Student: The target is an aralkylamine N-acetyltransferase from Panagrolaimidae, possibly just one domain: MASATHGPFIAASQIAGNILDWGNPISQHSTTTTTTTTSKNSKNSKDSEEEENEIKFVIADRHKHYDMIHTMMTQMFSFQEPITRSVGATPEDVTDFFHDLCGASLNSPYSVLAFIGDKCVGMTLNYINTNVKKNSDESSSPGLKFKSDFVEEITNGPYNNLRANRVCAFIEEVERNYAYFIPKCKKLFKLDVIFVHPNYSGRGIGTKLTEKSIQVARENNCDYLMSVASAKGSAHIFNKVGFTCVREVPFLSFHENGQQVFQDLHDGNTSGKLMILKLGSSISSTNSSFENIS

The starting minibinder has 88 residues: MRRFRAFLDRFRLEFERNPEIDNPRQLLAFFRRFLRLFRRRFPKYLKDYKEEPRQLFRRVFRRFFKRNSDYRGDFRFLFRFGRFDRRE

In silico complex, binder last:
Amino acid sequence: MASATHGPFIAASQIAGNILDWGNPISQHSTTTTTTTTSKNSKNSKDSEEEENEIKFVIADRHKHYDMIHTMMTQMFSFQEPITRSVGATPEDVTDFFHDLCGASLNSPYSVLAFIGDKCVGMTLNYINTNVKKNSDESSSPGLKFKSDFVEEITNGPYNNLRANRVCAFIEEVERNYAYFIPKCKKLFKLDVIFVHPNYSGRGIGTKLTEKSIQVARENNCDYLMSVASAKGSAHIFNKVGFTCVREVPFLSFHENGQQVFQDLHDGNTSGKLMILKLGSSISSTNSSFENIS
Amino acid sequence: MRRFRAFLDRFRLEFERNPEIDNPRQLLAFFRRFLRLFRRRFPKYLKDYKEEPRQLFRRVFRRFFKRNSDYRGDFRFLFRFGRFDRRE
Repeated sequence: MASATHGPFIAASQIAGNILDWGNPISQHSTTTTTTTTSKNSKNSKDSEEEENEIKFVIADRHKHYDMIHTMMTQMFSFQEPITRSVGATPEDVTDFFHDLCGASLNSPYSVLAFIGDKCVGMTLNYINTNVKKNSDESSSPGLKFKSDFVEEITNGPYNNLRANRVCAFIEEVERNYAYFIPKCKKLFKLDVIFVHPNYSGRGIGTKLTEKSIQVARENNCDYLMSVASAKGSAHIFNKVGFTCVREVPFLSFHENGQQVFQDLHDGNTSGKLMILKLGSSISSTNSSFENIS
Repeated sequence: MRRFRAFLDRFRLEFERNPEIDNPRQLLAFFRRFLRLFRRRFPKYLKDYKEEPRQLFRRVFRRFFKRNSDYRGDFRFLFRFGRFDRRE
């Protein structure tokens, strides 16, 4: 009930059934008691205060968290993420596109939320692809087989909104032939979105969210993680935790009708980067060495 | 009539022959892209004869879940994003 989004998302009652139940976060029941203390019971209240200020990570539940996540996407992520911001997208322009991103990831239980108390301060939206195949018979180097203009991909894109289609077409170009870079992958963990609430930036939340997502990938026996870094911040986080950039698409090379689509990115970024993390065989190194000693 | 049926058969064939349509994001994008083309080419059929396209779309979505047996998604949850018609 609470997520009273009155858009077309709710109109499909016959197919969706209980759509309204998905927007009501049950965890919001608490009459949150003020735990504020005036002075420092610093020895004892330290544990209580640290617990309340501590970042808690949970797996997203599509029934509890969908509307909150989609609202964060349209109202915050759309203004923070550089290529979405660069095309001047409004929340309305990206509503359907972000419904698809949320639907694709939240349909399975691999997305991670970060909370401080009852406030969500960041997330990763993730899904697992179990049928990774090479997309084409292109050459052994699927680098930039030259495409000078994306007007057809944008015009014929999935959305009725050209701004959403511009972003979507760019992400697809960065991902083009991705299977070449992940040989023998059976399970691919896609880290599709990373977001940190702007008032909580600079606290390592993005790094911790990425590390938790890698943990989820390991627990589900994924062979690789993959992400498109559209921002300097996400590329930096991914590099720190061991991702490698295997393909780069400069914004200067991405045109529509001869015009550069992405200009003057607010974070100074110049390219989209396909970032890959191979998960090693974690077991072979640990203990069989005792039997070899003898 | 034959053009309409051939157009629906192309939707199924393109799904079956496109290996990148094996994740939920690509499935939704593929469905939306096809629906936009379908609305332009057969506006009368969308308005008057929605059931045949809906049955075909349901079959494609079910095939996606069969191809991705480790995917623990809910068919009904994902299918609502592929709605044939948005109320306007």

Where does it sit?

Tutor: Binder helix 2 lies against target D100, Y127 and the loop around P158, with acidic E172, E175 and D192 nearby. Binder helix 4 covers target R62, Y66, G103 and N107. All structures and outcomes here are computed, with no experiment behind them. Each step is compared with the parent, the best design so far.

Student: What happens with N23I and L28H?

Tutor: The pair is predicted to diminish binding. In the parent, binder N23 hydrogen-bonds to target Y127, and binder L28 packs against target D100. Isoleucine cannot make that bond, and histidine is more polar than leucine. Either could matter, but the variant has no reliable pose to inspect.

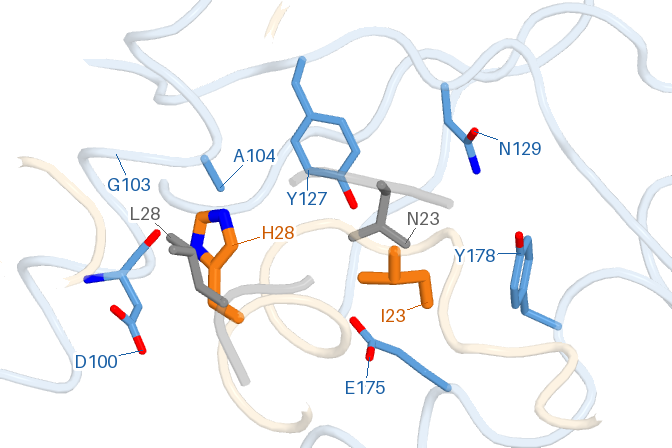
N23I and L28H near target Y127 and D100, with old side chains gray, new ones orange and target residues blue. Dashes in these pictures mark polar contacts in a single prediction; the text counts only contacts that most of the models share.

Student: And F77N with F81H, in helix 4?

Tutor: The modelled interface deteriorates sharply. Binder F77 spreads across target R62, Y66, G103, L106 and N107, while binder F81 rests on target Y66 and G103. More polar replacements probably weaken this aromatic cover, though the new pose is too uncertain to tell.

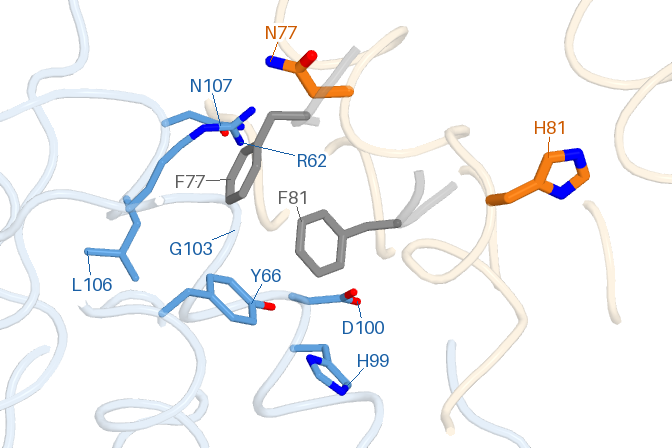
F77N and F81H beside target R62, Y66, G103 and N107.

Student: How about N68D and R83N?

Tutor: Predicted binding is essentially unchanged, so the parent stays. Binder N68 only grazes target N129 through N131, and D68 has no lasting contact. Binder R83 has none either, while N83 brushes target D96. The pose shifts, but these loop positions seem to contribute little here.

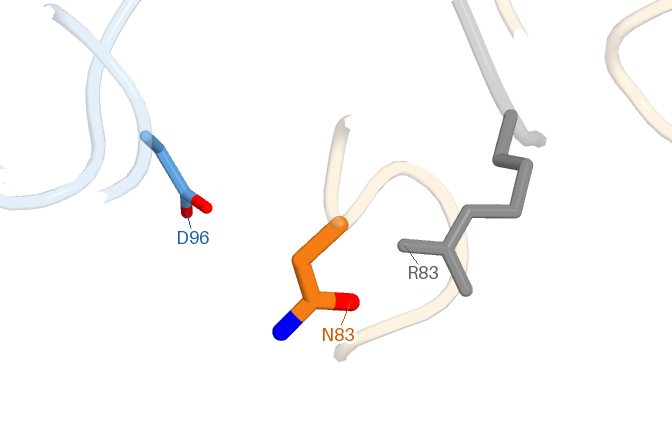
R83N near target D96, with the old binder overlaid on the new pose.

Student: What about L28N, R36D and R80A?

Tutor: They are disfavored by the calculation. Binder R36 donates hydrogen bonds to the target backbone at T155, G157 and Y159, which aspartate's side chain cannot do. The binder also gives up L28's hydrophobic side chain and R80, which skims target Y66. With no trustworthy pose, the cause stays open.

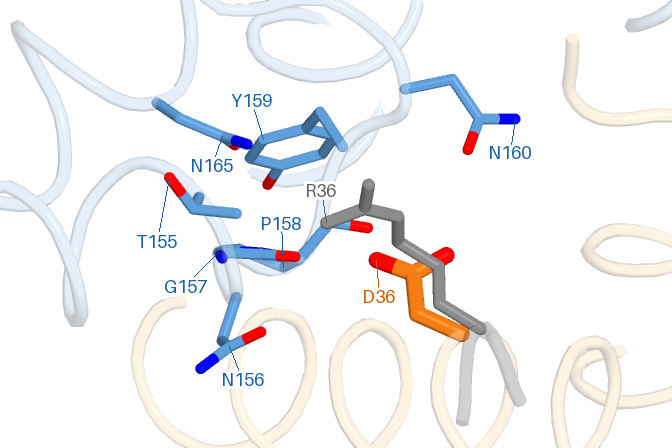
R36D by the target's T155 to N160 loop, with the variant overlaid on the parent's pose.

Student: What do N23D, R36K and F81H do?

Tutor: Together they are predicted to boost binding, giving a new parent. Binder D23 keeps the hydrogen bond to target Y127 and adds a salt bridge to target K190, a plausible benefit since that lysine lies near the binder's positive R25. Binder K36 still bonds to the target backbone at G157 and Y159, and binder H81 packs on target Y66 and H99. The pose shifts, and no substitution can take sole credit. Histidine at 81 is evidently tolerable, which points suspicion at F77N in the earlier pair.

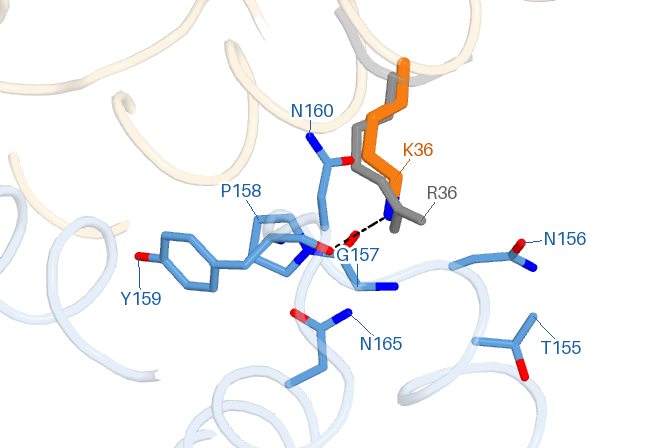
R36K beside target G157, P158 and Y159.

Student: Where do D23E, L28V and L78Y lead?

Tutor: To a large drop in predicted binding, with no dependable pose. Glutamate keeps binder D23's charge but may be too long to suit target Y127 and K190. Valine shortens binder 28's reach toward target D100, and tyrosine adds bulk where binder L78 lightly meets target G103, A104 and N107. These remain guesses.

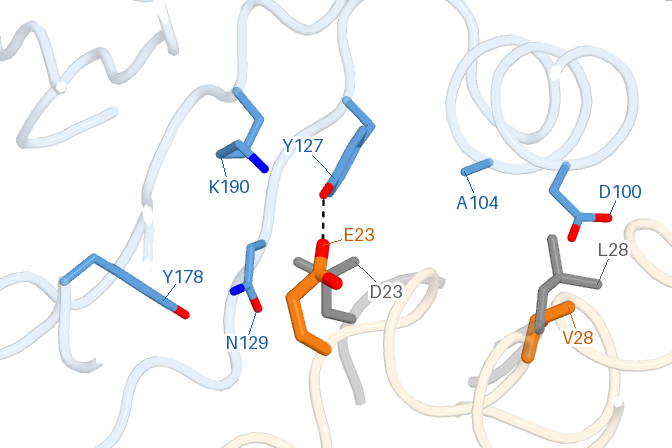
D23E and L28V near target Y127, K190 and D100.

Student: And P24V with A29F?

Tutor: The modelled interface improves, and both are carried forward. Binder V24 packs on target A104 and Y127, as proline does. Binder A29 reaches only target P158, whereas F29 also meets F97 and C168. Filling that hydrophobic space is the likeliest explanation, although the substitutions come together and the pose moves.

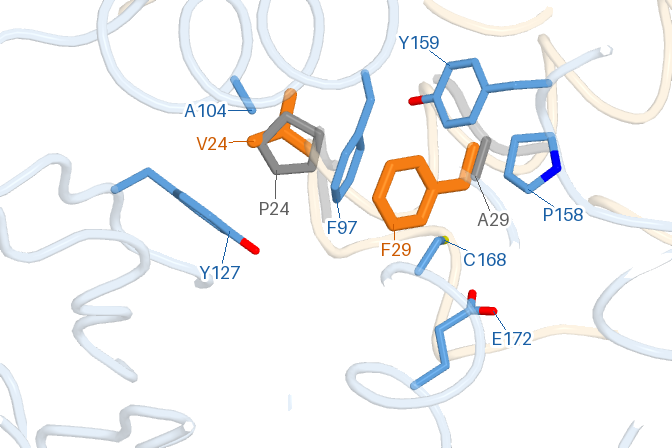
A29F and P24V among target F97, P158, C168, A104 and Y127.

Student: How do D22N and L37F fare?

Tutor: The calculation favors them, so this becomes the parent. Binder D22 hydrogen-bonds to target N131, and N22 bonds to that residue's backbone. Binder 37 makes no persistent target contact before or after. Elsewhere, binder R83 gains a salt bridge to target D96, and binder F29 reaches target E172. Removing a negative charge may suit this fairly acidic site, but the contacts offer no clear explanation.

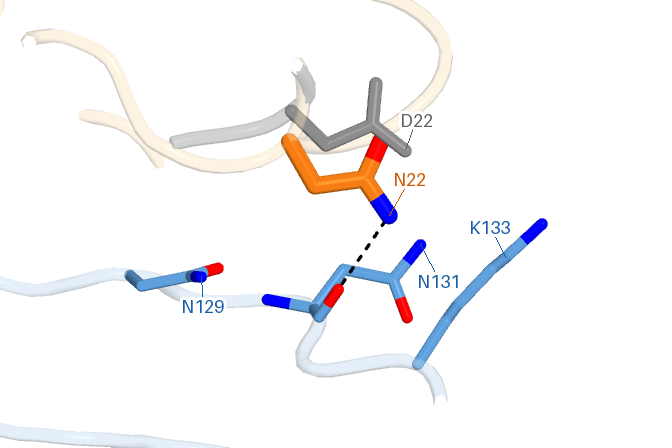
D22N beside target N129, N131 and K133.

Student: What comes of D74E and F77N?

Tutor: Predicted binding diminishes. Binder D74 forms a salt bridge with target R62 and a backbone hydrogen bond to target N107; E74 merely grazes N107. Binder N77 just brushes target R62, abandoning the patch that phenylalanine covers. Both losses plausibly loosen this end of the binder, and the pose shifts.

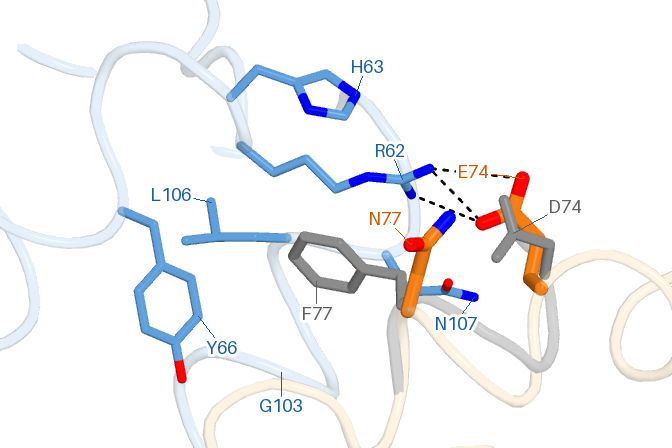
F77N and D74E near target R62, Y66 and N107.

Student: And R25K with N68Y?

Tutor: This pair is disfavored by the calculation. Binder R25 forms salt bridges with target E175 and D192, while K25 keeps only D192. Arginine's broad charged group may span these acids better. Binder Y68 packs on target N131, which asparagine only skims, but the neighboring binder R67 loses its backbone bond there, so either substitution could be responsible.

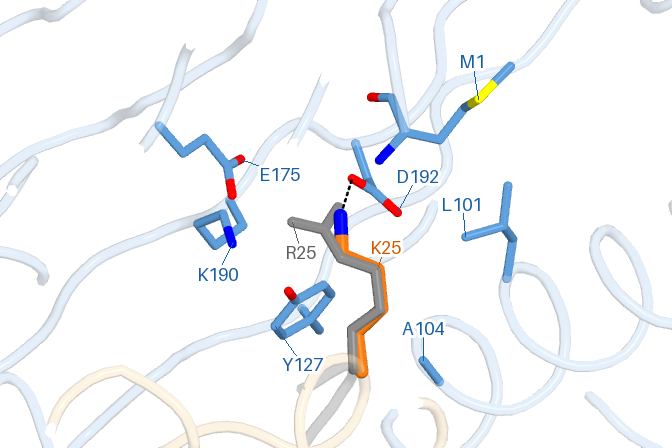
R25K among target Y127, E175, K190 and D192.

Student: What about E14V, N68Y and D74E?

Tutor: The modelled interface deteriorates. Binder 14 stays out of steady contact, and binder Y68 meets target L20 in a shifted pose. Binder E74 packs on target N107 but again lacks the salt bridge to target R62. That suggests aspartate's length matters, though N68Y also recurs from a disfavored step.

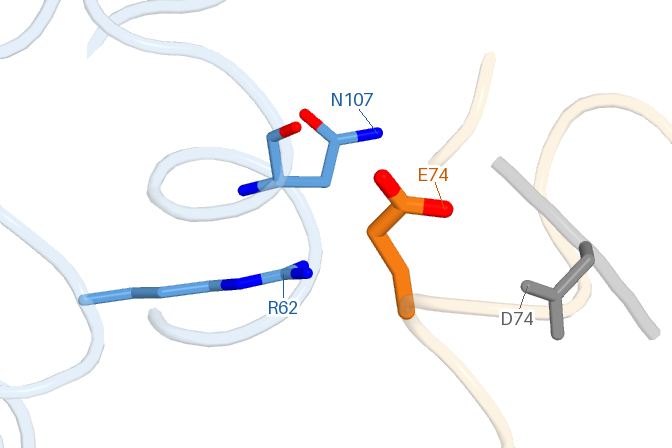
D74E near target R62 and N107, with the old binder overlaid on the new pose.

Student: How does N22A with L28E turn out?

Tutor: It is predicted to diminish binding greatly. Binder A22 touches target N131 without asparagine's hydrogen bond. Binder L28 packs on target D100 and A104, whereas E28 loses A104 and puts a negative charge beside D100. Repulsion is a likely contributor, and the pose moves.

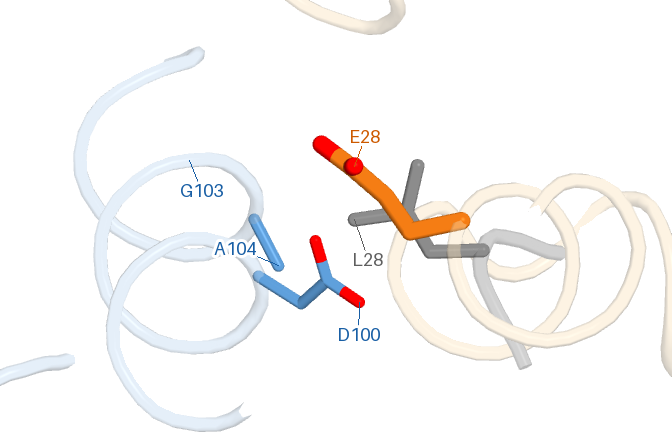
L28E beside target D100, G103 and A104.

Student: What happens with R72V and F77E?

Tutor: The calculation disfavors them. Binder R72 rests on target P109, while V72 only brushes target N107. Binder E77 gains a salt bridge to target R62 but gives up phenylalanine's broad packing. As with asparagine, a polar group seems a poor exchange for that ring.

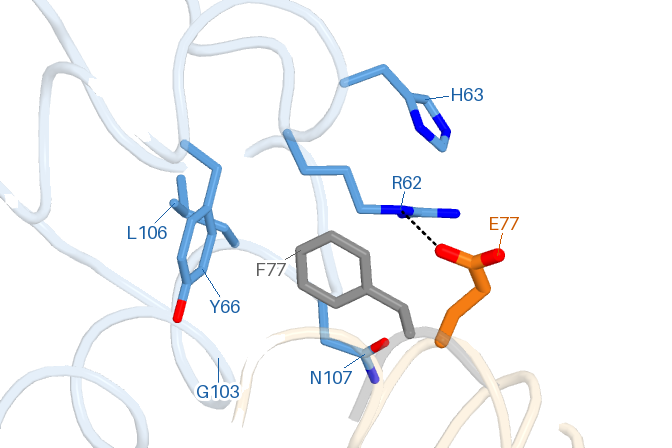
F77E near target R62, Y66, L106 and N107.

Student: And V24A with R86K?

Tutor: Predicted binding falls. Binder A24 still touches target A104 and Y127, though with less bulk than valine. Binder K86 loses arginine's salt bridge to target D96, and the binder's hydrogen bonds to target N131 also go. Thinner packing or the missing salt bridge could explain it.

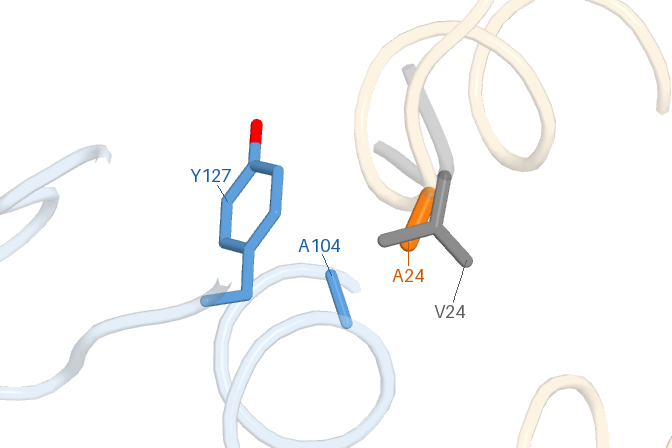
V24A against target A104 and Y127.

Student: What do D23M and L28N do?

Tutor: The modelled interface deteriorates severely. Binder M23 packs on target Y178, K190 and M226, but forfeits aspartate's hydrogen bond to Y127 and salt bridge to K190. Binder N28 scarcely reaches target D100 and A104. The new hydrophobic contacts apparently cannot offset these losses.

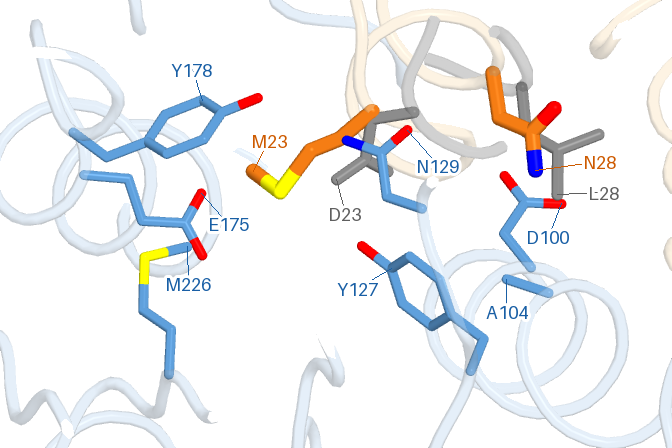
D23M and L28N near target Y127, Y178, M226, D100 and A104.

Student: Which design is best overall?

Tutor: The parent carrying D22N, N23D, P24V, A29F, R36K, L37F and F81H. Its modelled interface is confident and far better than the starting one: MRRFRAFLDRFRLEFERNPEINDVRQLLFFFRRFLKFFRRRFPKYLKDYKEEPRQLFRRVFRRFFKRNSDYRGDFRFLFRHGRFDRRE

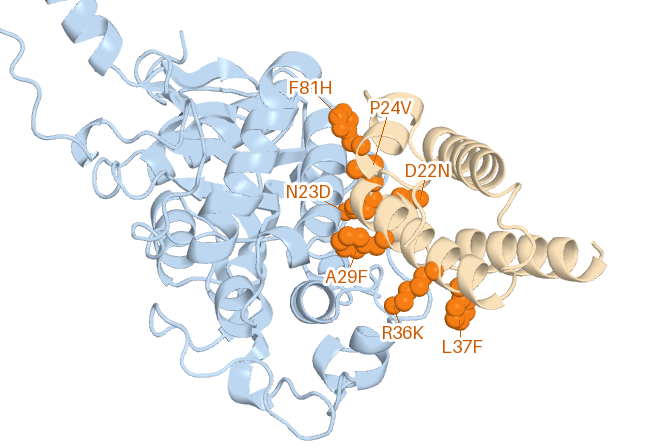
The final complex, with the target pale blue, the binder pale orange and side chains that differ from the start as orange spheres.

Student: So what does this target want from a binder?

Tutor: The predictions favor hydrophobic packing bordered by well-matched polar groups. That means binder V24 against target A104 and Y127, leucine at 28 against target D100 and A104, and phenylalanines at 29 and 77, covering the target's F97 and Y66 patches respectively.

Around these, they favor aspartates at binder 23 and 74, facing target K190 and R62. Binder arginines 25, 32, 33, 83 and 86 pair with the target's acids, while binder N22 and K36 donate hydrogen bonds to its backbone.

They argue against polar residues at binder 28 or 77, especially an acid beside target D100, and against hydrophobic residues at binder 23. Even keeping the charge is no guarantee: variants with glutamate at 23 or 74, or lysine at 25 or 86, are all disfavored. Because every step combines substitutions, each of these preferences remains an inference.